Interface edits in a nanobody designed against a bacterial nucleotidyltransferase domain protein

The target is a bacterial polymerase beta nucleotidyltransferase domain-containing protein.

Target sequence: MDKDIQSYIFIKKLKSLSFVKAIWLFGSRARGDNDERSDIDIAIICPNITDQEWLEVMDIIENADTLLKIDCVRFESTKISSELYENILKEKKIIYVKNKP

Starting nanobody, numbered sequentially rather than by an antibody scheme: DVQLVESGGGLVQPGGSLRLSCAASGFTFSNYDMGWFRQAPGKEREFIGGIPAGVDVTYYAVSVKGRFTISRDNSKNTLYLQMNSLRPEDTAVYYCAAERARYYDDDPPSEYWGQGTLVTVSS

Structure prediction before any mutation:
Amino acid sequence: MDKDIQSYIFIKKLKSLSFVKAIWLFGSRARGDNDERSDIDIAIICPNITDQEWLEVMDIIENADTLLKIDCVRFESTKISSELYENILKEKKIIYVKNKP
Amino acid sequence: DVQLVESGGGLVQPGGSLRLSCAASGFTFSNYDMGWFRQAPGKEREFIGGIPAGVDVTYYAVSVKGRFTISRDNSKNTLYLQMNSLRPEDTAVYYCAAERARYYDDDPPSEYWGQGTLVTVSS
Repeated sequence: MDKDIQSYIFIKKLKSLSFVKAIWLFGSRARGDNDERSDIDIAIICPNITDQEWLEVMDIIENADTLLKIDCVRFESTKISSELYENILKEKKIIYVKNKP
Repeated sequence: DVQLVESGGGLVQPGGSLRLSCAASGFTFSNYDMGWFRQAPGKEREFIGGIPAGVDVTYYAVSVKGRFTISRDNSKNTLYLQMNSLRPEDTAVYYCAAERARYYDDDPPSEYWGQGTLVTVSS
């Protein structure tokens, strides 16, 4: 049984960022064809943020509580290839959606 | 029963505008990713844009970005496509599609399609 994605400290830290609207899992872990050593592929939904705010995300990733490679994608319609974009949307499973009170 | 019904298609001149609607029923609309596709005669179906469940973010194919705007009204179970600056190349049957947003550890996906509405851009 793979470690629960929700249990990682870096995931909890990402959820604490006010500008993060959602976190989506994609890739083999979302498809269910992964193993224990598979990369962690996540997309961050964060419209209209600054590059400095994105550096906060990257700092969390660089200091993550795992040795696995984390592929963290800034989800914006203009910055990723059409193929990657479509694959993320097709494969995604929602880890987090920011609820508004 | 699940239904997606597109409306608003028709004949429009180049440079004109048209607004499509997709009325949804038979599922919890707010839990679904919604999208628009189109298929021109003799061509493969093309994804043109969408709006995922649970976030206020839209995305568009390069071919329509800046000209088309997608919105959804969860209270009316309706997806919209505003098409501006229309070109003859936009002539196609336009389809609304819905796919259940999946949470980690959720059930298998459910996918639904409308019957399509024809848009013709011609002088």

Every structure and binding outcome here comes from prediction, and none is measured.

Trial 1, p.Ala101Tyr + p.Tyr103Met + p.Tyr104Val in the binder's CDR3 loop, is predicted to impair binding. The loop gains one aromatic ring and loses two. Neither the starting design nor this variant can be placed reliably on the target, so no contact explains the result.

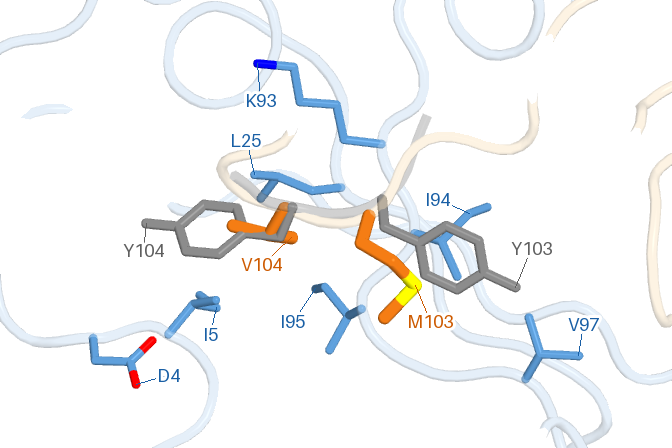
Edits p.Tyr104Val + p.Tyr103Met are shown with old side chains in gray, new ones in orange and target residues, including Leu25, Ile94 and Ile95, in blue. Throughout, dashed lines are the polar contacts of just the one model drawn; the text follows the consensus of the predictions, so the two can differ.

In trial 2, p.Val57Ile + p.Tyr59His + p.Tyr103Phe is predicted to impair binding. CDR2 receives a longer aliphatic side chain and a smaller, more polar ring, while CDR3 loses a hydroxyl. The binder's placement remains uncertain.

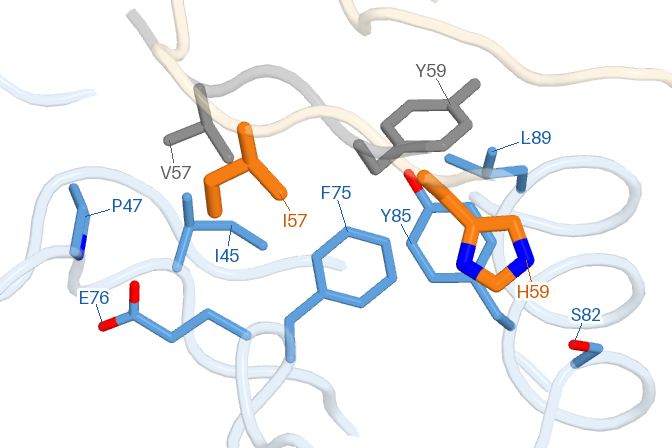
Edits p.Tyr59His + p.Val57Ile appear with target Ile45, Pro47, Phe75 and Glu76.

Trial 3, p.Asp33Glu + p.Gly54Leu + p.Thr58Phe, leaves predicted binding about the same. An interface can nevertheless be read: binder Glu33 in CDR1 forms a salt bridge with target Lys92, and binder Leu54 in CDR2 rests against target Val97. Binder Phe58 finds no stable partner. The charge pair and hydrophobic contact look chemically suitable but bring no net gain, and the edits are dropped.

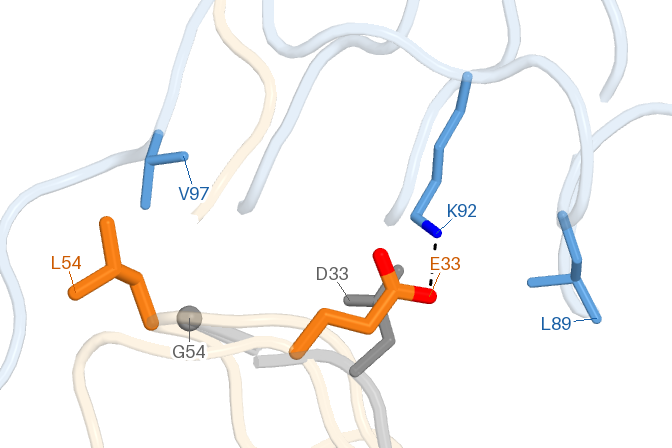
Edits p.Asp33Glu + p.Gly54Leu appear with target Leu89, Lys92 and Val97.

Trial 4 combines p.Pro52Asp + p.Val57Tyr + p.Tyr104Arg and is predicted to impair binding. CDR2 trades a rigid proline for an acid and gains a ring, while CDR3 gains a positive charge. With no dependable pose, the cause is unresolved.

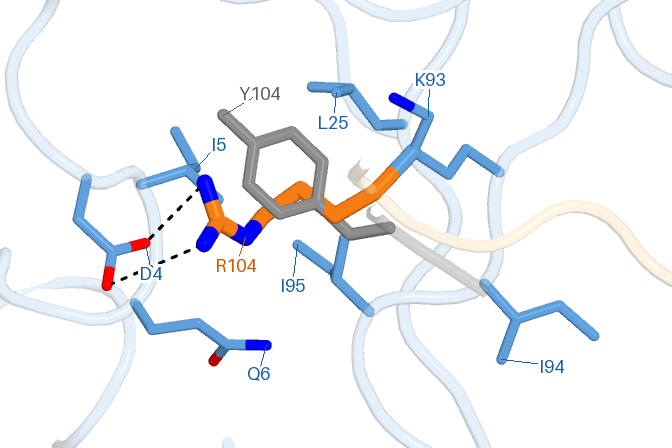
Edit p.Tyr104Arg appears with target Asp4, Gln6, Leu25 and Lys93.

With p.Gly54Val + p.Arg102Gln in trial 5, predicted binding is essentially unchanged. Adding a small hydrophobic group to CDR2 while removing a charge from CDR3 does not settle the binder's position, and neither edit is kept.

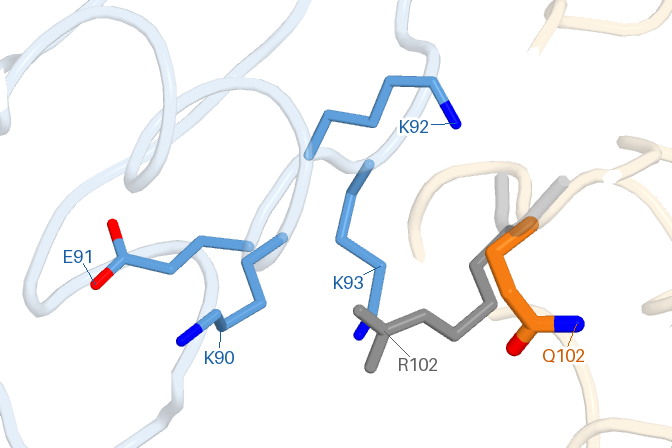
Edit p.Arg102Gln appears with target Lys90, Glu91, Lys92 and Lys93.

The edits of trial 6, p.Val55Ala + p.Tyr104Trp, are predicted to impair binding. They shorten a CDR2 side chain and enlarge a CDR3 ring, but the modelled complex is too uncertain to assign contacts to either.

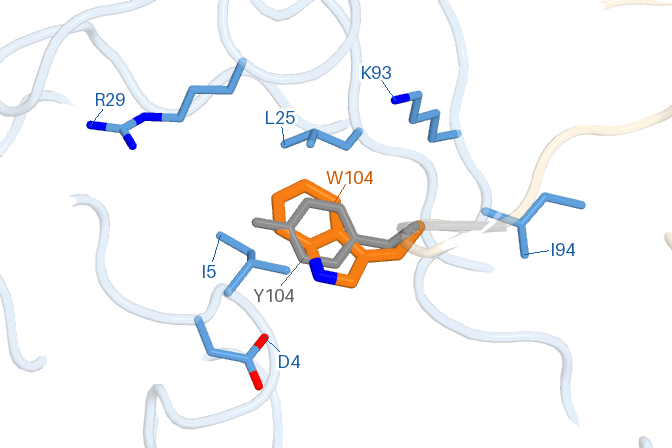
Edit p.Tyr104Trp appears with target Asp4, Leu25, Arg29 and Ile94.

Trial 7, p.Ala101Lys + p.Tyr103Val, is also predicted to impair binding. CDR3 acquires a long cationic side chain and exchanges a ring for a short branched group, again with no interpretable interface.

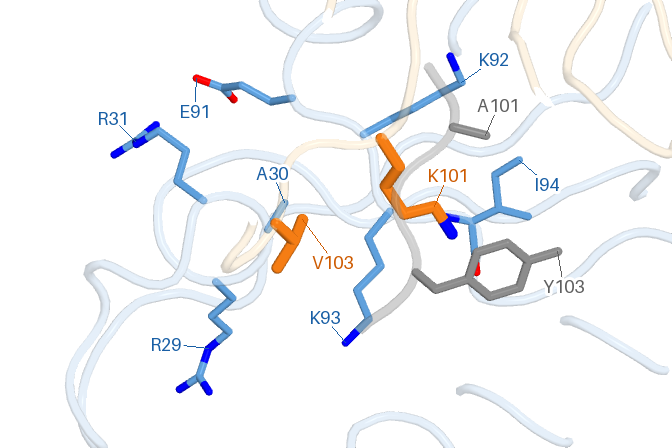
Edits p.Tyr103Val + p.Ala101Lys appear with target Arg29, Glu91 and Lys93, the old binder overlaid on the new pose.

Trial 8 introduces p.Asp33Trp + p.Tyr59Trp, a pair predicted to impair binding. Both CDR1 and CDR2 receive a bulky indole, and what either ring meets on the target cannot be established.

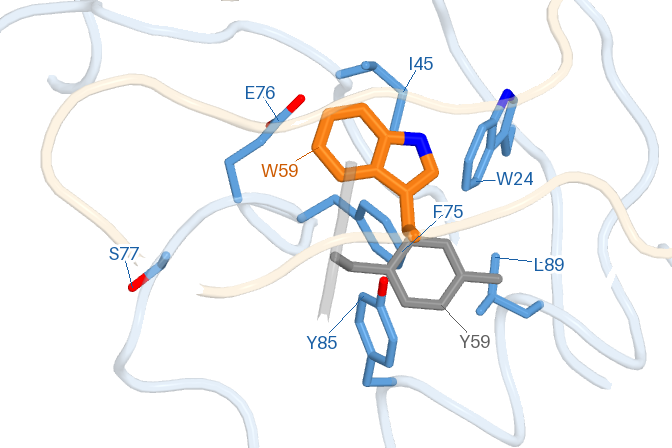
Edit p.Tyr59Trp appears with target Trp24, Ile45, Phe75 and Glu76.

In trial 9, the single edit p.Asp33Gly is predicted to impair binding. The missing carboxylate or a more flexible CDR1 backbone could be responsible, though no reliable contacts distinguish the two. The starting sequence is still the best design so far.

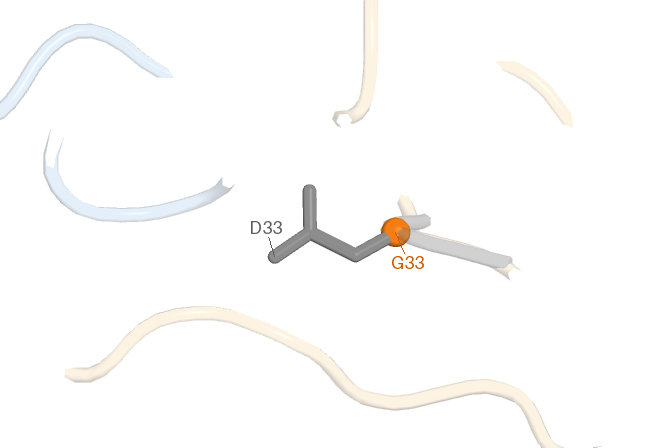
Edit p.Asp33Gly is shown with the old binder overlaid on the new pose and no target residue near enough to draw.

Trial 10, p.Gly54Val + p.Asp107Ser, is predicted to improve binding. The previously uncertain binder now takes a defined position, with its Val54 against target Val97, a hydrophobic pairing that glycine has no side chain to make. Binder Ser107 in CDR3 has no lasting contact, although removing a charge there could act indirectly. The same valine brings no gain alongside a different edit in trial 5, and neither change can be credited alone. Both are carried forward.

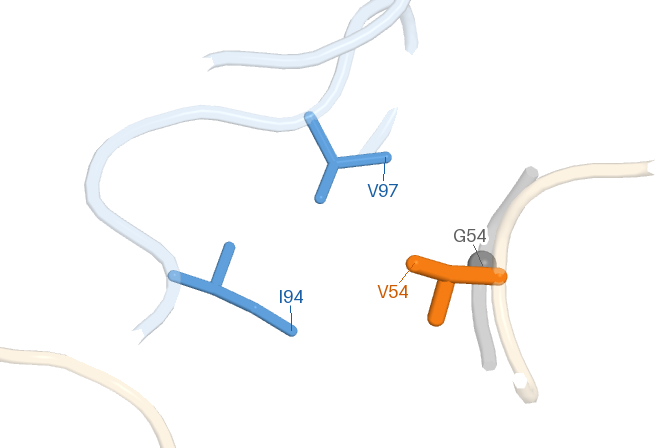
Edit p.Gly54Val appears with target Ile94 and Val97.

In trial 11, p.Tyr104Phe is predicted to impair binding severely. Binder Tyr104 lies against target Ile5, Gln6, Leu25 and Ile95, and its backbone forms a hydrogen bond with that of target Ile94. With phenylalanine, the binder no longer has a reliable placement. Only a hydroxyl is removed, and none of these contacts obviously requires it, so they do not explain so large a loss. The edit is dropped.

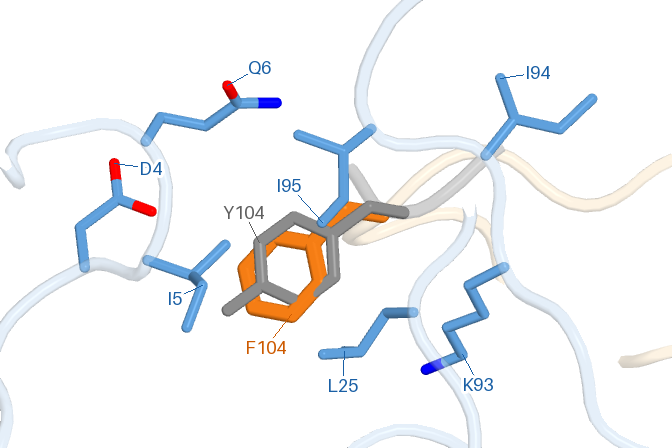
Edit p.Tyr104Phe appears with target Ile5, Gln6, Leu25 and Ile95.

Trial 12 makes the CDR3 edit p.Glu99Phe, which is predicted to improve binding greatly. Binder Glu99 has no consistent partner, whereas Phe99 lies against Leu89 and Lys90 on a target helix. The ring probably suits the nonpolar surface offered by the leucine and the lysine's hydrocarbon stem. The whole pose also shifts. In the binder's framework, Phe37 now meets target Glu86 and Arg45 forms a salt bridge with it, although that arginine also approaches the like charge of target Lys90. Contacts of binder Phe47, Val54 and Tyr59 with target Glu86, Val97 and Leu89, respectively, are lost. The gain belongs to this one edit but may arise partly through the repositioning. This variant becomes the best design so far.

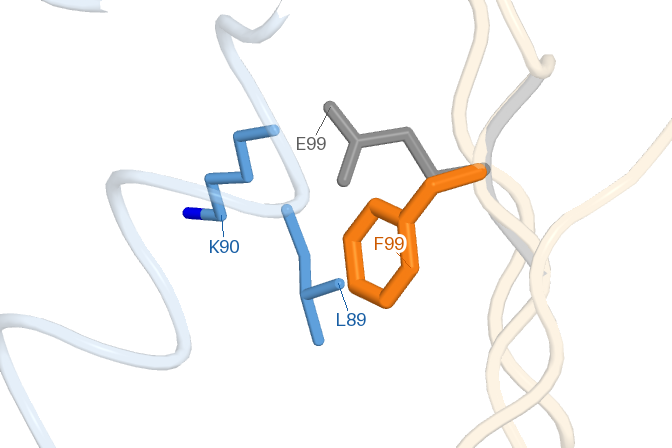
Edit p.Glu99Phe appears with target Leu89 and Lys90, the old binder overlaid on the new pose.

The edit in trial 13, p.Tyr103Asp, is predicted to impair binding. Binder Tyr103 rests on Ile94 in a target strand, while the aspartate only grazes target Lys93, Ile94 and Lys100. Neighbouring binder Tyr104 also loses a hydrogen bond to target Asp4. A short acid seems to give up hydrophobic coverage without gaining a salt bridge to either lysine, and the tyrosine stays.

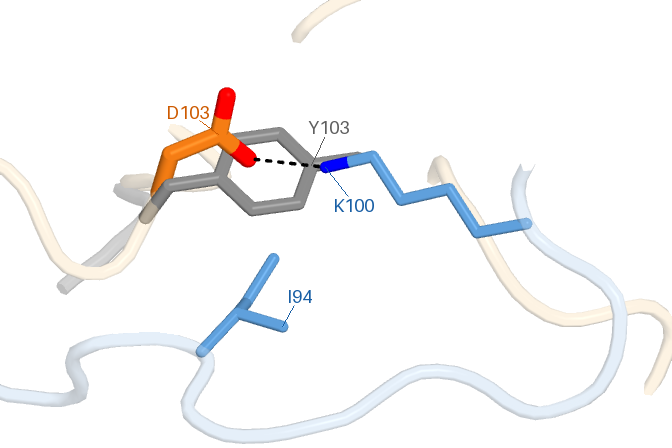
Edit p.Tyr103Asp appears with target Ile94 and Lys100.

Trial 14, p.Val54Tyr + p.Tyr59Met + p.Tyr104Leu, is predicted to improve binding. Binder Val54 only brushes the target, whereas the longer Tyr54 lies against target Ile94 and Lys100. Binder Met59 keeps its predecessor's contacts with target Ile45, Phe75 and Glu76. Binder Leu104 retains target Gln6 and meets target Asp2 and Lys93, giving up the tyrosine's packing with target Leu25 and Ile95 and its hydrogen bonds to target Asp4 and Ile94.

Elsewhere, binder Phe47 exchanges packing with target Ser82 for Phe75, and target Glu76 gains a hydrogen bond from the backbone of binder Tyr60 and a salt bridge with binder Lys65. Binder Arg102 loses a hydrogen bond to the backbone of target Ala30. The longer reach in CDR2 and the new framework contacts may outweigh the losses, but the three edits cannot be separated. All enter the best design so far.

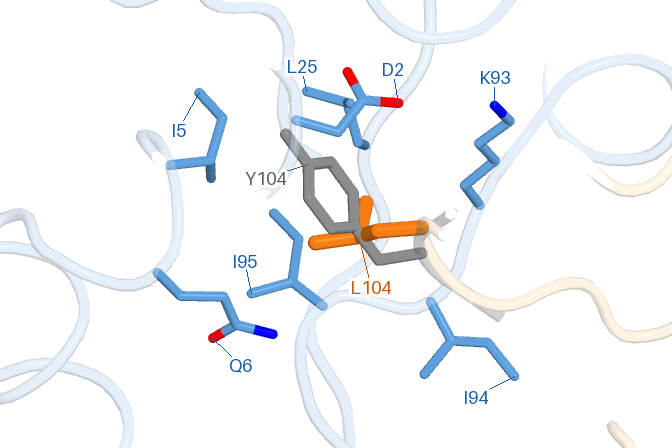
Edit p.Tyr104Leu appears with target Asp2, Gln6, Leu25 and Lys93.

In trial 15, p.Arg102Val + p.Tyr103Ile + p.Leu104Arg is predicted to impair binding sharply. Binder Arg102 lies along target Lys93 despite their like charges, donates a hydrogen bond to the backbone of target Glu91, and pairs backbone to backbone with target Ile94. Valine keeps none of this. Binder Arg104 loses the leucine's packing and sits near another positive charge, target Lys15. Binder Ile103 holds target Ile94 and adds Val97 and Lys100, which apparently cannot offset the losses on either side. The edits are discarded.

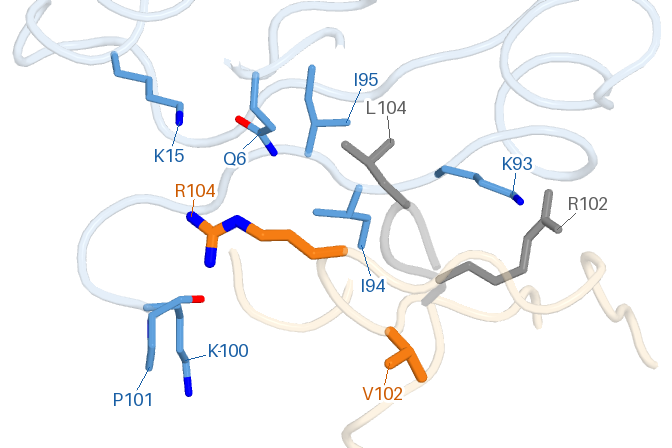
Edits p.Leu104Arg + p.Arg102Val appear with target Gln6, Lys15, Lys93 and Ile94.

Trial 16 pairs p.Tyr103Asp + p.Leu104Ser and is predicted to impair binding by a wide margin. The contacts of binder Tyr103 with target Ile94 and of binder Leu104 with target Asp2, Gln6 and Lys93 disappear without stable replacements. Binder Arg102 loses its hydrogen bonds to target Glu91 and Ile94, along with its closeness to the charge of Lys93, and binder Glu111 approaches the similarly charged target Glu86. Two small polar residues probably leave too little hydrophobic surface to hold this stretch of CDR3 on the target strand. Neither is kept.

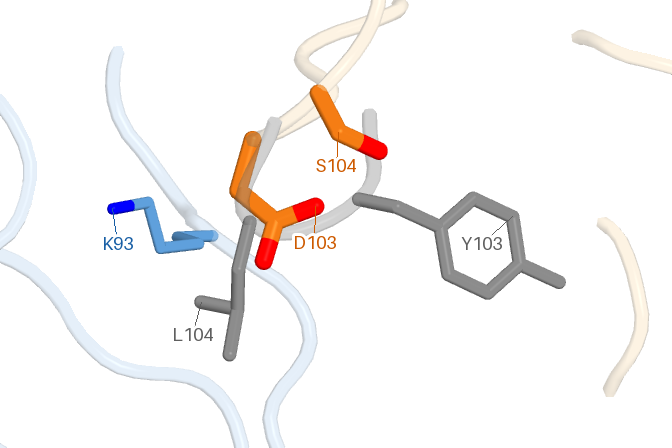
Edits p.Leu104Ser + p.Tyr103Asp appear with target Lys93, the old binder overlaid on the new pose.

The edits of trial 17, p.Pro52Tyr + p.Arg102Gln, are predicted to impair binding. Binder Tyr52 keeps the proline's contact with target Trp24 and adds Phe75 and Leu89, both of which binder Phe47 gives up as it moves against target Ser82. Target Ile45 passes from binder Met59 to Val57, and binder Leu104 gains target Leu25. Binder Gln102 preserves the packing with target Lys93 and the backbone pairing with Ile94, but lacks the hydrogen bond to target Glu91. That missing bond or competition between the two binder rings could account for the result. The best design so far is unchanged.

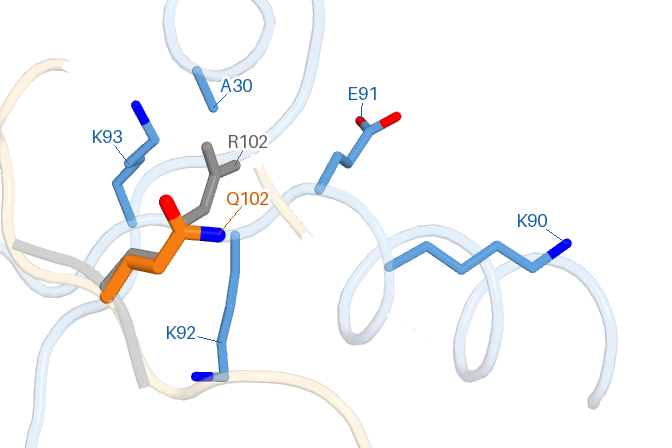
Edit p.Arg102Gln appears with target Ala30, Glu91, Lys92 and Lys93.

Trial 18, p.Tyr54Gly + p.Met59Tyr + p.Leu104Tyr, restores three starting residues and is predicted to impair binding. Binder Gly54 only skims target Val97, where the tyrosine engaged target Ile94 and Lys100. Binder Tyr59 keeps target Phe75 and Glu76 but exchanges Ile45 for Trp24. Binder Tyr104 touches target Gln6 and makes a backbone hydrogen bond to Lys93, without the leucine's contact with target Asp2. Lost packing at binder position 54 is a plausible contributor, though it is not isolated. The reversions are dropped.

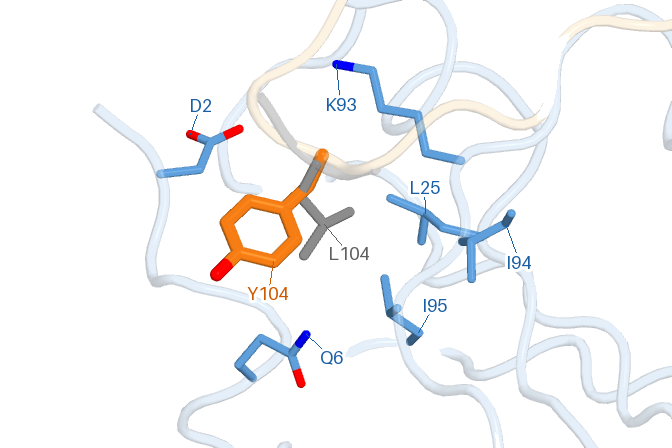
Edit p.Leu104Tyr appears with target Asp2, Gln6, Leu25 and Lys93.

The best design overall is that of trial 14. It differs from the start by p.Gly54Tyr + p.Tyr59Met + p.Glu99Phe + p.Tyr104Leu + p.Asp107Ser, which together are predicted to improve binding greatly and give a confidently modelled interface.

Final sequence: DVQLVESGGGLVQPGGSLRLSCAASGFTFSNYDMGWFRQAPGKEREFIGGIPAYVDVTMYAVSVKGRFTISRDNSKNTLYLQMNSLRPEDTAVYYCAAFRARYLDDSPPSEYWGQGTLVTVSS

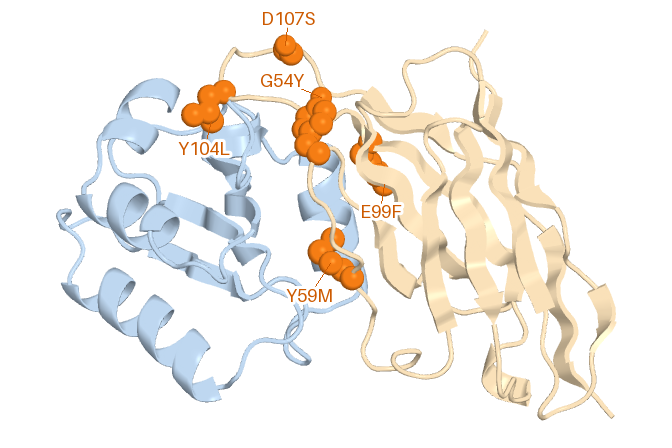
The final complex is shown with the target in pale blue, the binder in pale orange and side chains that differ from the start as orange spheres.

Against this target, the predictions most clearly favor a hydrophobic ring over an acid at binder position 99, facing target Leu89 and Lys90. Around it, binder Phe37, Phe47 and Trp113 cover the same helix, and binder Arg45, Glu111 and Asp33 pair with the opposite charges of target Glu86, Lys90 and Lys92, respectively. Along the target strand at Lys93 and Ile94, the predictions favor a hydrogen-bonding arginine at binder position 102, followed by side chains with substantial nonpolar surface, here Tyr103 and Leu104. In CDR2 they favor a large residue at position 54 that reaches target Ile94 and Lys100, and methionine at 59 beside target Ile45 and Phe75, although these two and binder Leu104 are supported only as a set.

The predictions argue against aspartate at binder position 103, and against glycine at 33 and phenylalanine at 104 in the earlier designs where those are tried. On the weaker evidence of combined edits, they also disfavor replacing binder Pro52 or Arg102 and placing arginine or serine at 104.